A tyrosine sits on a loop of the target, with an aromatic ring that a binder could lean against and acidic and basic side chains nearby. The protein is UDP-N-acetylmuramoyl-tripeptide--D-alanyl-D-alanine ligase from Bacteroides graminisolvens, or possibly one domain of it, and the design facing it is a helical minibinder of 66 residues. Every structure here is a prediction, and every change in binding is a computer model's judgement of one, with nothing measured.

The target sequence: MEAYSPQNNRSQLKKTANNTLVIDAYNANPASMAAALGNFRNMPAVHKTLIAGDMKELGEESAAEHQKMIDYIDTCDFESVFLVGEQFAATKHAYVSYLNVQELIVAIQKTPLRGKTILIKGSNDMKLNLLIEFL

The starting binder: NVEEEFEAIIRILEEEMKDEEEMERLIRILRRQFKALLSEPNSEEEEREFIAEKARVAENYIRDDQ

Folding the sequences together gives this model.
């Protein structure tokens, strides 16, 4: 019986001069990542871009959980996907991947993102909040 | 031109991959990425980088399919 309307207000919506950001770089595990992706998939927005950083602290299950997440991302039909971190980089995927946030920053400075709605999610250790000033 | 090069990558995937479900999923993803590329102005360098990257993706999938 559901008598409670959960407030999941951990993501932040921010409009910049160039993009609309959904910032959820607070924490990432399989459940929270899947929930955020599902919500973003259903959001009535155009030019959806995902920036996903590694999920940390998964132990022996990390490779399998990252691959399962890639398989889910493959169903979401986002316009663009950027992967950040060694765990996502090691999966079988068809997306652009970077080992760390600094490499993605360099790429964004070379080829800026404009007019996008961007979900940013990953473990806090991935430091994805550093992207905000370049988006 | 970049469209001809992209379609060549698609044909290689169609010829070499045995897992049809995985092949179809990959092609759908790559076509979406190509559509996104064409929706914005691009330099010749950006187009070449796109093609080189997607050729590498295709090679990796074909190798893994073996």
């Amino acid at each position: 019986m559901e008598a409670y309307s959960p407030q999941n207000n951990r993501s932040q919506l921010k409009k910049t001069a160039n993009n609309t950001l959904v910032i959820d770089a607070y924490n990432a595990n399989p459940a929270s990542m899947a929930a955020a992706l599902g919500n973003f998939r259903n959001m009535p927005a155009v030019h959806k871009t995902l920036i996903a950083g590694d999920m940390k602290e998964l132990g022996e299950e990390s490779a399998a959980e990252h691959q399962k997440m890639i398989d889910y991302i493959d169903t979401c039909d986002f316009e663009s996907v950027f992967l950040v971190g060694e765990q996502f980089a090691a999966t079988k995927h068809a997306y652009v991947s970077y080992l760390n946030v600094q490499e993605l920053i360099v790429a964004i400075q070379k080829t800026p993102l404009r007019g996008k709605t961007i979900l940013i999610k990953g473990s806090n250790d991935m430091k994805l909040n550093l992207l905000i000033e370049f988006l | 031109n970049v469209e001809e090069e992209f379609e060549a990558i698609i044909r290689i995937l169609e010829e070499e991959m045995k897992d049809e479900e995985e092949m179809e999923r990959l092609i759908r993803i790559l076509r979406r990425q190509f559509k996104a590329l064409l929706s914005e102005p691009n330099s010749e360098e950006e187009e070449r980088e796109f093609i080189a990257e997607k050729a590498r993706v295709a090679e990796n999938y074909i190798r893994d399919d073996q």

That tyrosine is the target's Tyr95. The binder's second helix lies by it and by the target's Asp74, Asp77 and Glu79, while the third helix meets the target's Lys92, His93, Ala94 and Lys110. Each mutant is made from the working design, the best so far, and compared with it. All mutations are in the binder.

What happens when Arg32 goes to Glu? The mutant is far less likely to bind, by the model. Arg32, in the second helix, rests against the target's Asp77 and forms a salt bridge with it. With glutamate, the model cannot place the binder reliably. The likely trouble is that the arginine's partnership is gone, and a negative charge now faces an acidic patch.

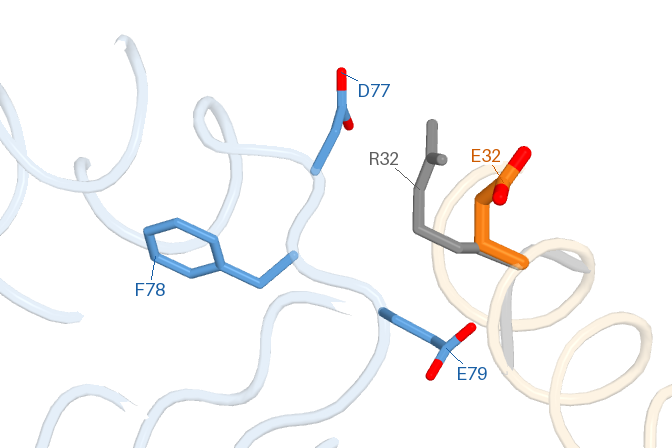
Arg32 to Glu, laid onto the earlier pose beside the target's Asp77, Phe78 and Glu79, with the old side chain gray, the new one orange and target residues blue. Only one of the repeated predictions is pictured each time, with dashes for its possible hydrogen bonds; a bond that most other predictions lack is treated as absent in the text.

How does Glu53 to Phe fare in the third helix? It is predicted to be very damaging. The glutamate only grazes the target's Tyr95, and the mutant has no dependable binding pose. One aromatic ring can pair well with another, but this one may be too greasy or awkwardly shaped for the spot.

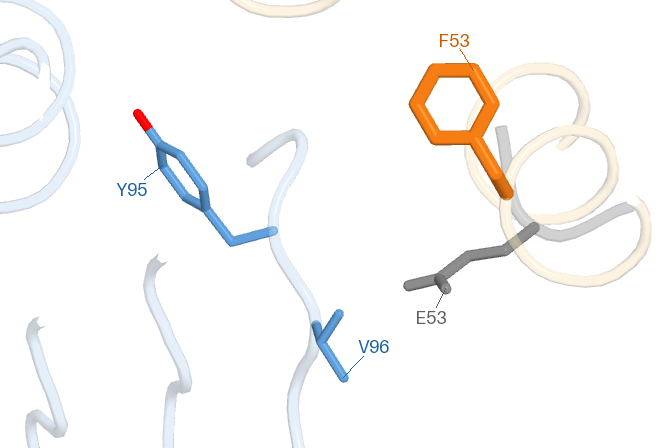
Glu53 to Phe, laid onto the earlier pose near the target's Tyr95 and Val96.

What about Gln33 to Met, in the second helix? This mutant scores below the working design. Gln33 hydrogen-bonds to the backbone of the target's Ala94. Methionine gives up that bond and lies against Tyr95, while the binder's Lys54 picks up a bond to the Ala94 backbone. The exchange apparently does not make up for losing the glutamine's amide.

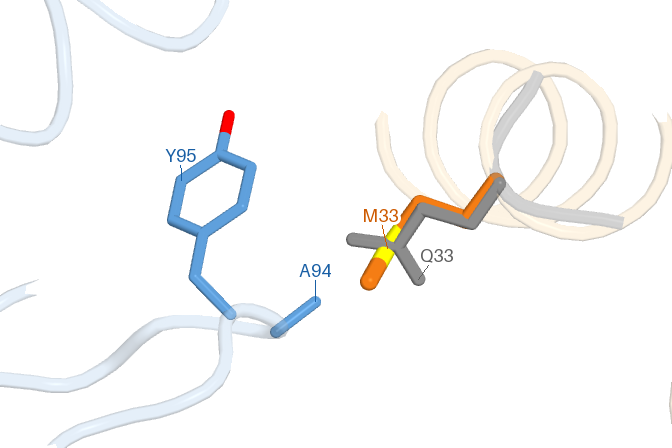
Gln33 to Met, with the target's Ala94 and Tyr95.

What does trimming Arg28 to Ala do? It is predicted to be harmless, with no real gain either. This second-helix arginine hydrogen-bonds to the backbone of the target's Asp74 and forms a salt bridge with Asp77, and alanine does neither. Elsewhere, the binder's Glu49 loses its salt bridge to the target's Lys110, but Glu46 and Lys54 gain hydrogen bonds to the target's Thr111 and Ala94 backbone, respectively. Those gains may offset the losses. The working design keeps its arginine.

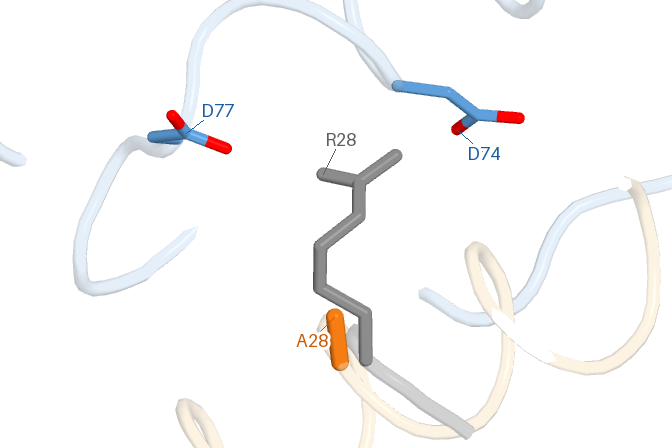
Arg28 to Ala, with the target's Asp74 and Asp77.

And Val57 to Ser? The mutant scores far below the working design. Val57, in the third helix, sits against the target's Ala94, and with serine the model finds no convincing arrangement of the pair. Serine is smaller and polar, so it probably cannot supply the snug nonpolar contact that valine makes.

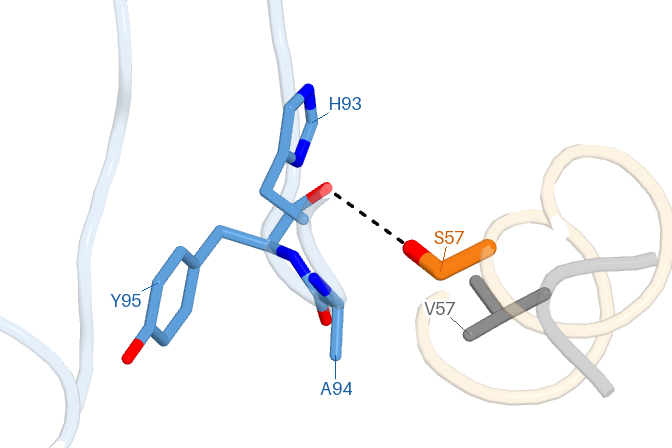
Val57 to Ser, with the target's His93, Ala94 and Tyr95.

What if Arg32 goes to Leu? That is predicted to be very harmful, and the binder's placement becomes uncertain. Leucine could offer some nonpolar contact with the target's Asp77, but it is shorter than arginine and cannot form a salt bridge. Since it is uncharged, repulsion alone cannot explain the losses at this position.

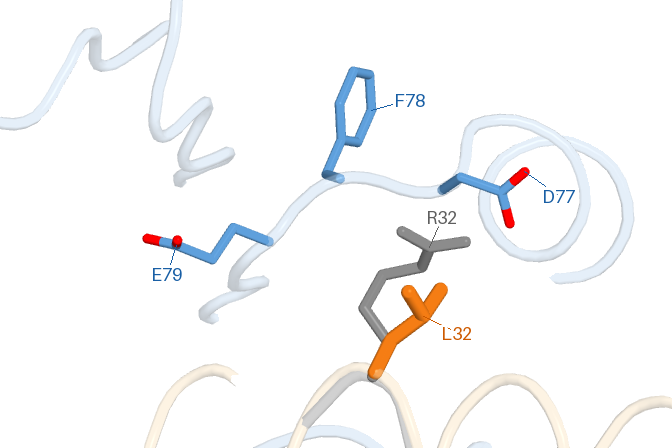
Arg32 to Leu, laid onto the earlier pose beside the target's Asp77, Phe78 and Glu79.

How about Arg32 to Tyr? By the model, binding is again much less likely, and no trustworthy pose emerges. Tyrosine is large and can donate a hydrogen bond, yet it does not replace arginine against the target's Asp77. Taken together, the three substitutions suggest that this spot favors a long, flexible side chain with a positive tip.

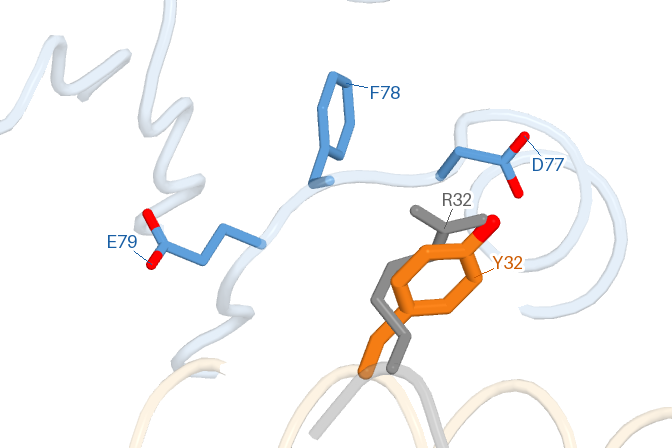
Arg32 to Tyr, with the target's Asp77, Phe78 and Glu79.

What comes of Glu22 to Val, early in the second helix? It is predicted to be tolerated, scoring about level with the working design. The glutamate's salt bridge to the target's Lys92 disappears, valine makes no lasting contact, and the binder's Ala36 comes away from the target's Glu79. The bridge may be dispensable because the binder's Asp64 also pairs with Lys92. The mutation is not kept.

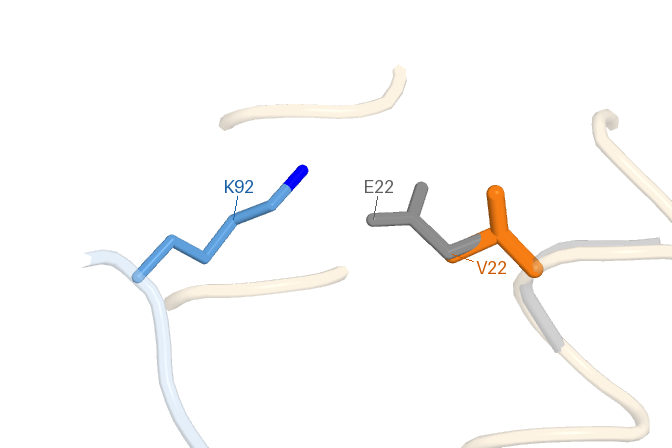
Glu22 to Val, with the target's Lys92.

How does the model take Ile29 to Phe? It predicts severe damage. Ile29, in the second helix, nestles against the target's Asp74 and Tyr95, and the mutant has no well-defined position on the target. Both side chains are hydrophobic, so shape is the likely issue: a broad, rigid ring may not fit where a compact, branched chain does.

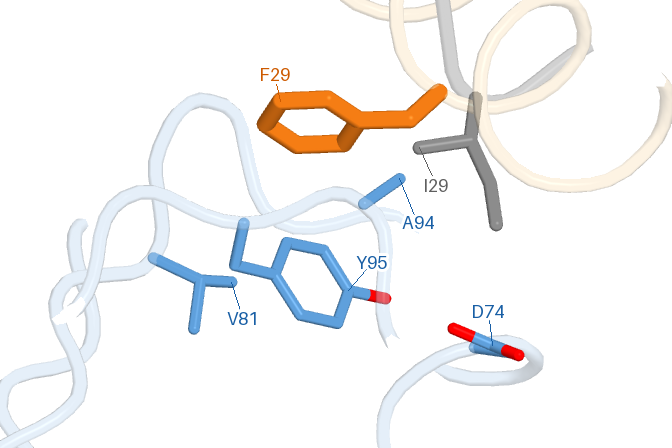
Ile29 to Phe, with the target's Asp74, Val81, Ala94 and Tyr95.

What follows from Gln33 to His? The mutant falls far below the working design, with no reliable pose. Histidine can form hydrogen bonds, but its ring may not reach the backbone of the target's Ala94 at the angle glutamine does. Alongside the methionine result, this suggests that both the amide and its flexible reach matter.

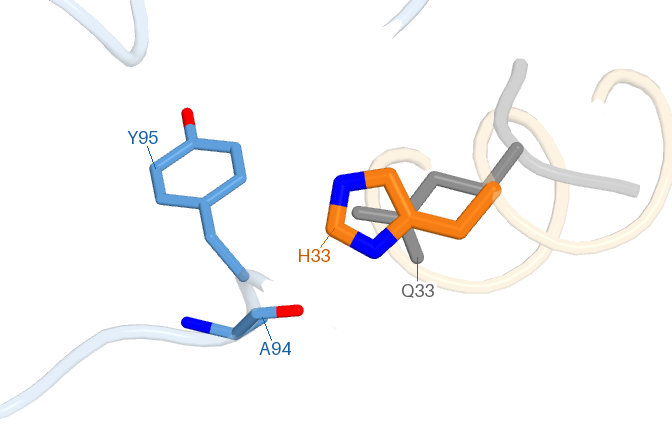
Gln33 to His, with the target's Ala94 and Tyr95.

What about Glu46 to Gln, in the third helix? This is predicted to be helpful, and the mutant becomes the working design. Glutamate only brushes the target's Thr111, whereas glutamine hydrogen-bonds to it. The amide keeps the same length, drops the charge and can both donate and accept, which may suit a threonine. The binder's Lys54 also gains a bond to the backbone of the target's Ala94, though that bond has appeared in mutants that did not improve.

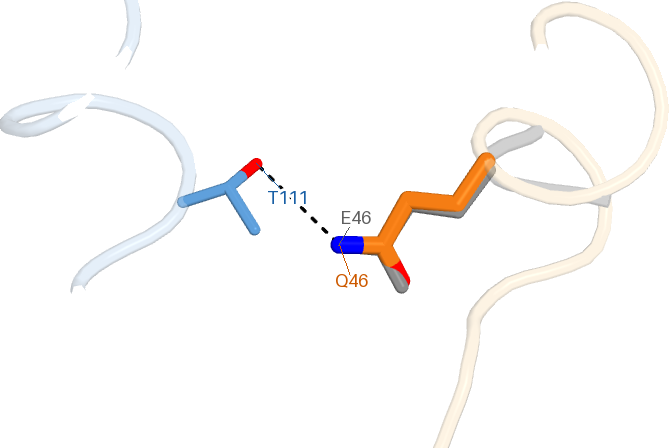
Glu46 to Gln, with the target's Thr111.

Next door, what does Glu45 to Asp do? The prediction is essentially unchanged, so Glu45 stays. The glutamate makes only a glancing contact with the target's Lys110, and the shorter aspartate makes no consistent one. There seems to be little to lose here in the present design.

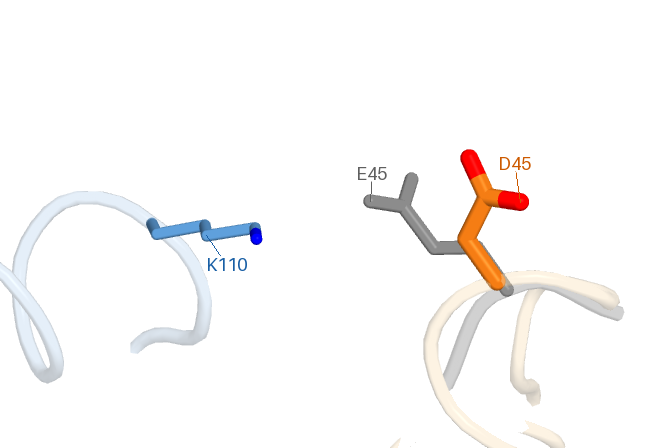
Glu45 to Asp, with the target's Lys110.

And the same shortening, Glu40 to Asp? This mutant is far less likely to bind, by the model. Glu40 lies in the loop between the second and third helices and forms a salt bridge with the target's Lys116. With aspartate, no pose is convincing. The charge is the same, so the lost reach may be responsible, or aspartate may reshape the loop.

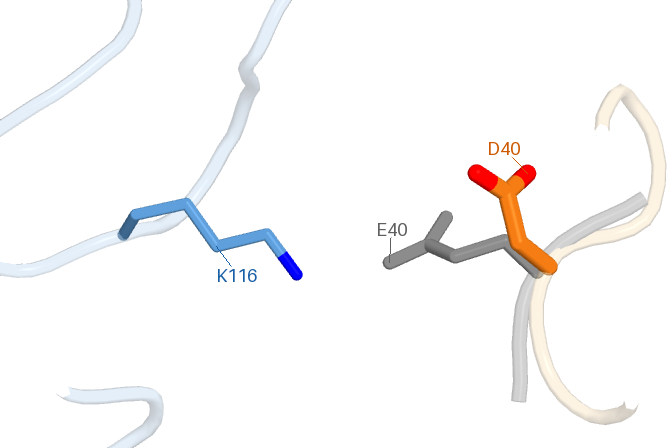
Glu40 to Asp, laid onto the earlier pose near the target's Lys116.

What happens with Ile29 to Glu? It is predicted to be highly damaging. Glutamate still touches the target's Tyr95 but no longer rests on Asp74, which shares its negative charge. Other contacts go too: the binder's Arg28 and Lys54 lose their bonds to the backbones of the target's Asp74 and Ala94, and Arg32 stops lying against Asp77. With phenylalanine also faring badly, the site appears to need both isoleucine's shape and its nonpolar character.

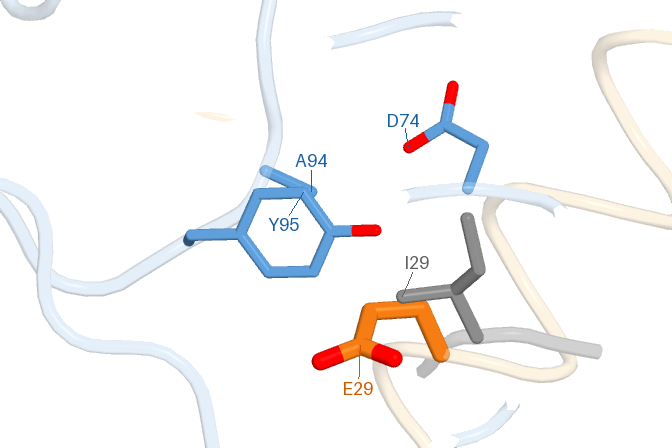
Ile29 to Glu, with the target's Asp74, Ala94 and Tyr95.

What does Glu16 to Arg do in the first helix? The mutant scores above the working design and takes its place, carrying Gln46 along. Neither side chain makes a steady contact with the target, so contacts do not explain the gain. Reversing a charge on this acidic binder might affect its fold or long-range electrostatics, but that is a guess.

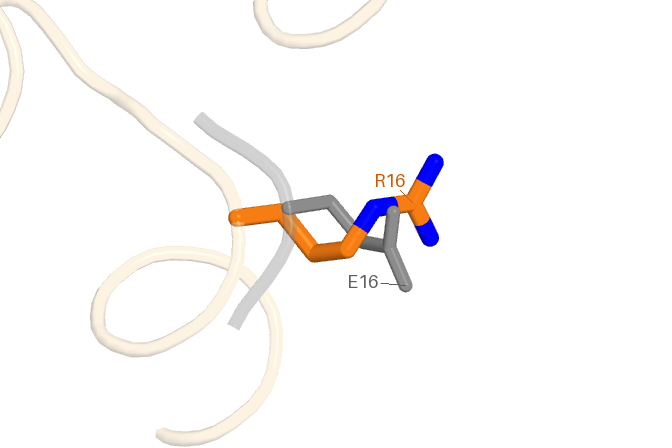
Glu16 to Arg, with no target residue close enough to be drawn.

How does Glu53 to His fare? It is predicted to be advantageous, and it joins Gln46 and Arg16 in the working design. Where glutamate only skims the target's Tyr95, histidine hydrogen-bonds to that residue's backbone and lies against Val96. Phenylalanine, tried in the starting design, offered a ring too, so the difference plausibly lies in histidine's smaller size and its ring nitrogens, which can satisfy a polar backbone.

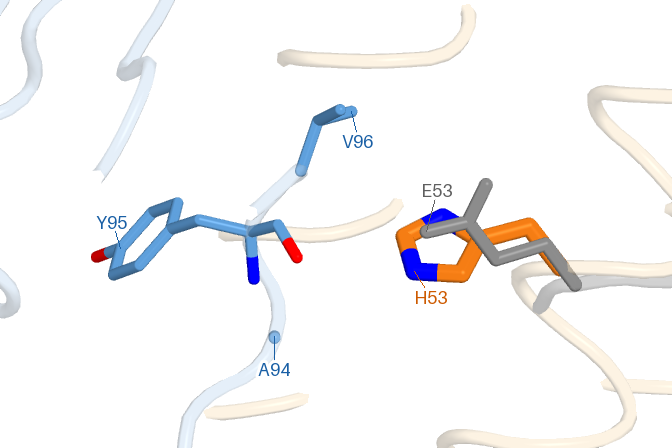
Glu53 to His, with the target's Ala94, Tyr95 and Val96.

What if Glu49 goes to Ala? The mutation is predicted to be harmful and is left behind. Glu49, in the third helix, forms a salt bridge with the target's Lys110, and alanine has neither the charge nor the reach to keep it. That loss probably explains the drop, although the same bridge vanished at no net cost with Arg28 to Ala, where new bonds formed elsewhere.

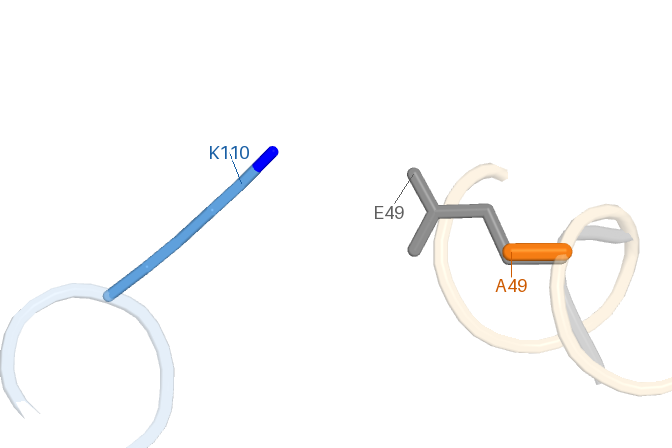
Glu49 to Ala, with the target's Lys110.

The best design overall combines Glu16 to Arg, Glu46 to Gln and Glu53 to His. By the model, it is far more likely to bind than the starting design, and its interface is predicted with confidence.

The final binder: NVEEEFEAIIRILEERMKDEEEMERLIRILRRQFKALLSEPNSEEQEREFIAHKARVAENYIRDDQ

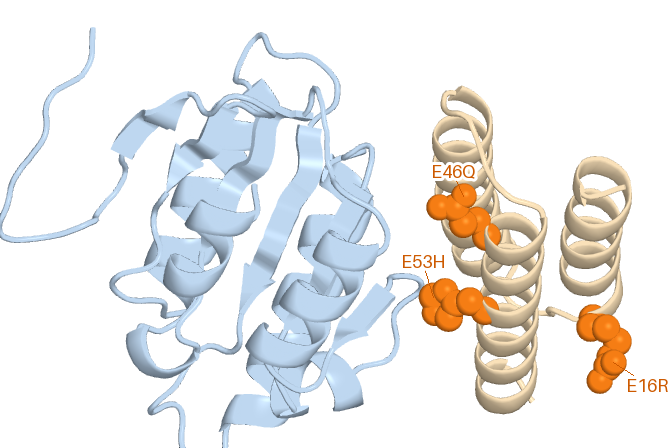
The whole final complex, with the target pale blue, the binder pale orange and the side chains that differ from the start as orange spheres.

Some contacts shift along the way. In the final model, the binder's Glu45 joins Glu49 in pairing with the target's Lys110. Arg32 still lies against the target's Asp77 but without its salt bridge, and Gln46 no longer holds a steady bond to Thr111, so those bonds may not be the whole reason these residues are favored.

What, then, does this target want? The predictions favor a close fit around its Ala94 and Tyr95. On the binder, that means compact, branched, nonpolar side chains at Ile29 and Val57, with Gln33 and His53 offering hydrogen bonds to the target's backbone. Around that core, they favor Arg32 against the target's Asp77, a full-length Glu40 reaching to Lys116 and Glu49 pairing with Lys110. Glutamine is preferred to glutamate at binder position 46, as is arginine at 16, for reasons that remain unclear. The binder's Tyr61 and Asp64 also cover the target's Lys92, but are untested.

Binder positions 22, 28 and 45 each tolerate the one replacement tried. The predictions argue against phenylalanine at 29 or 53, an acid at 29, serine at 57, replacing Arg32 or Gln33, and shortening the glutamates at 40 or 49.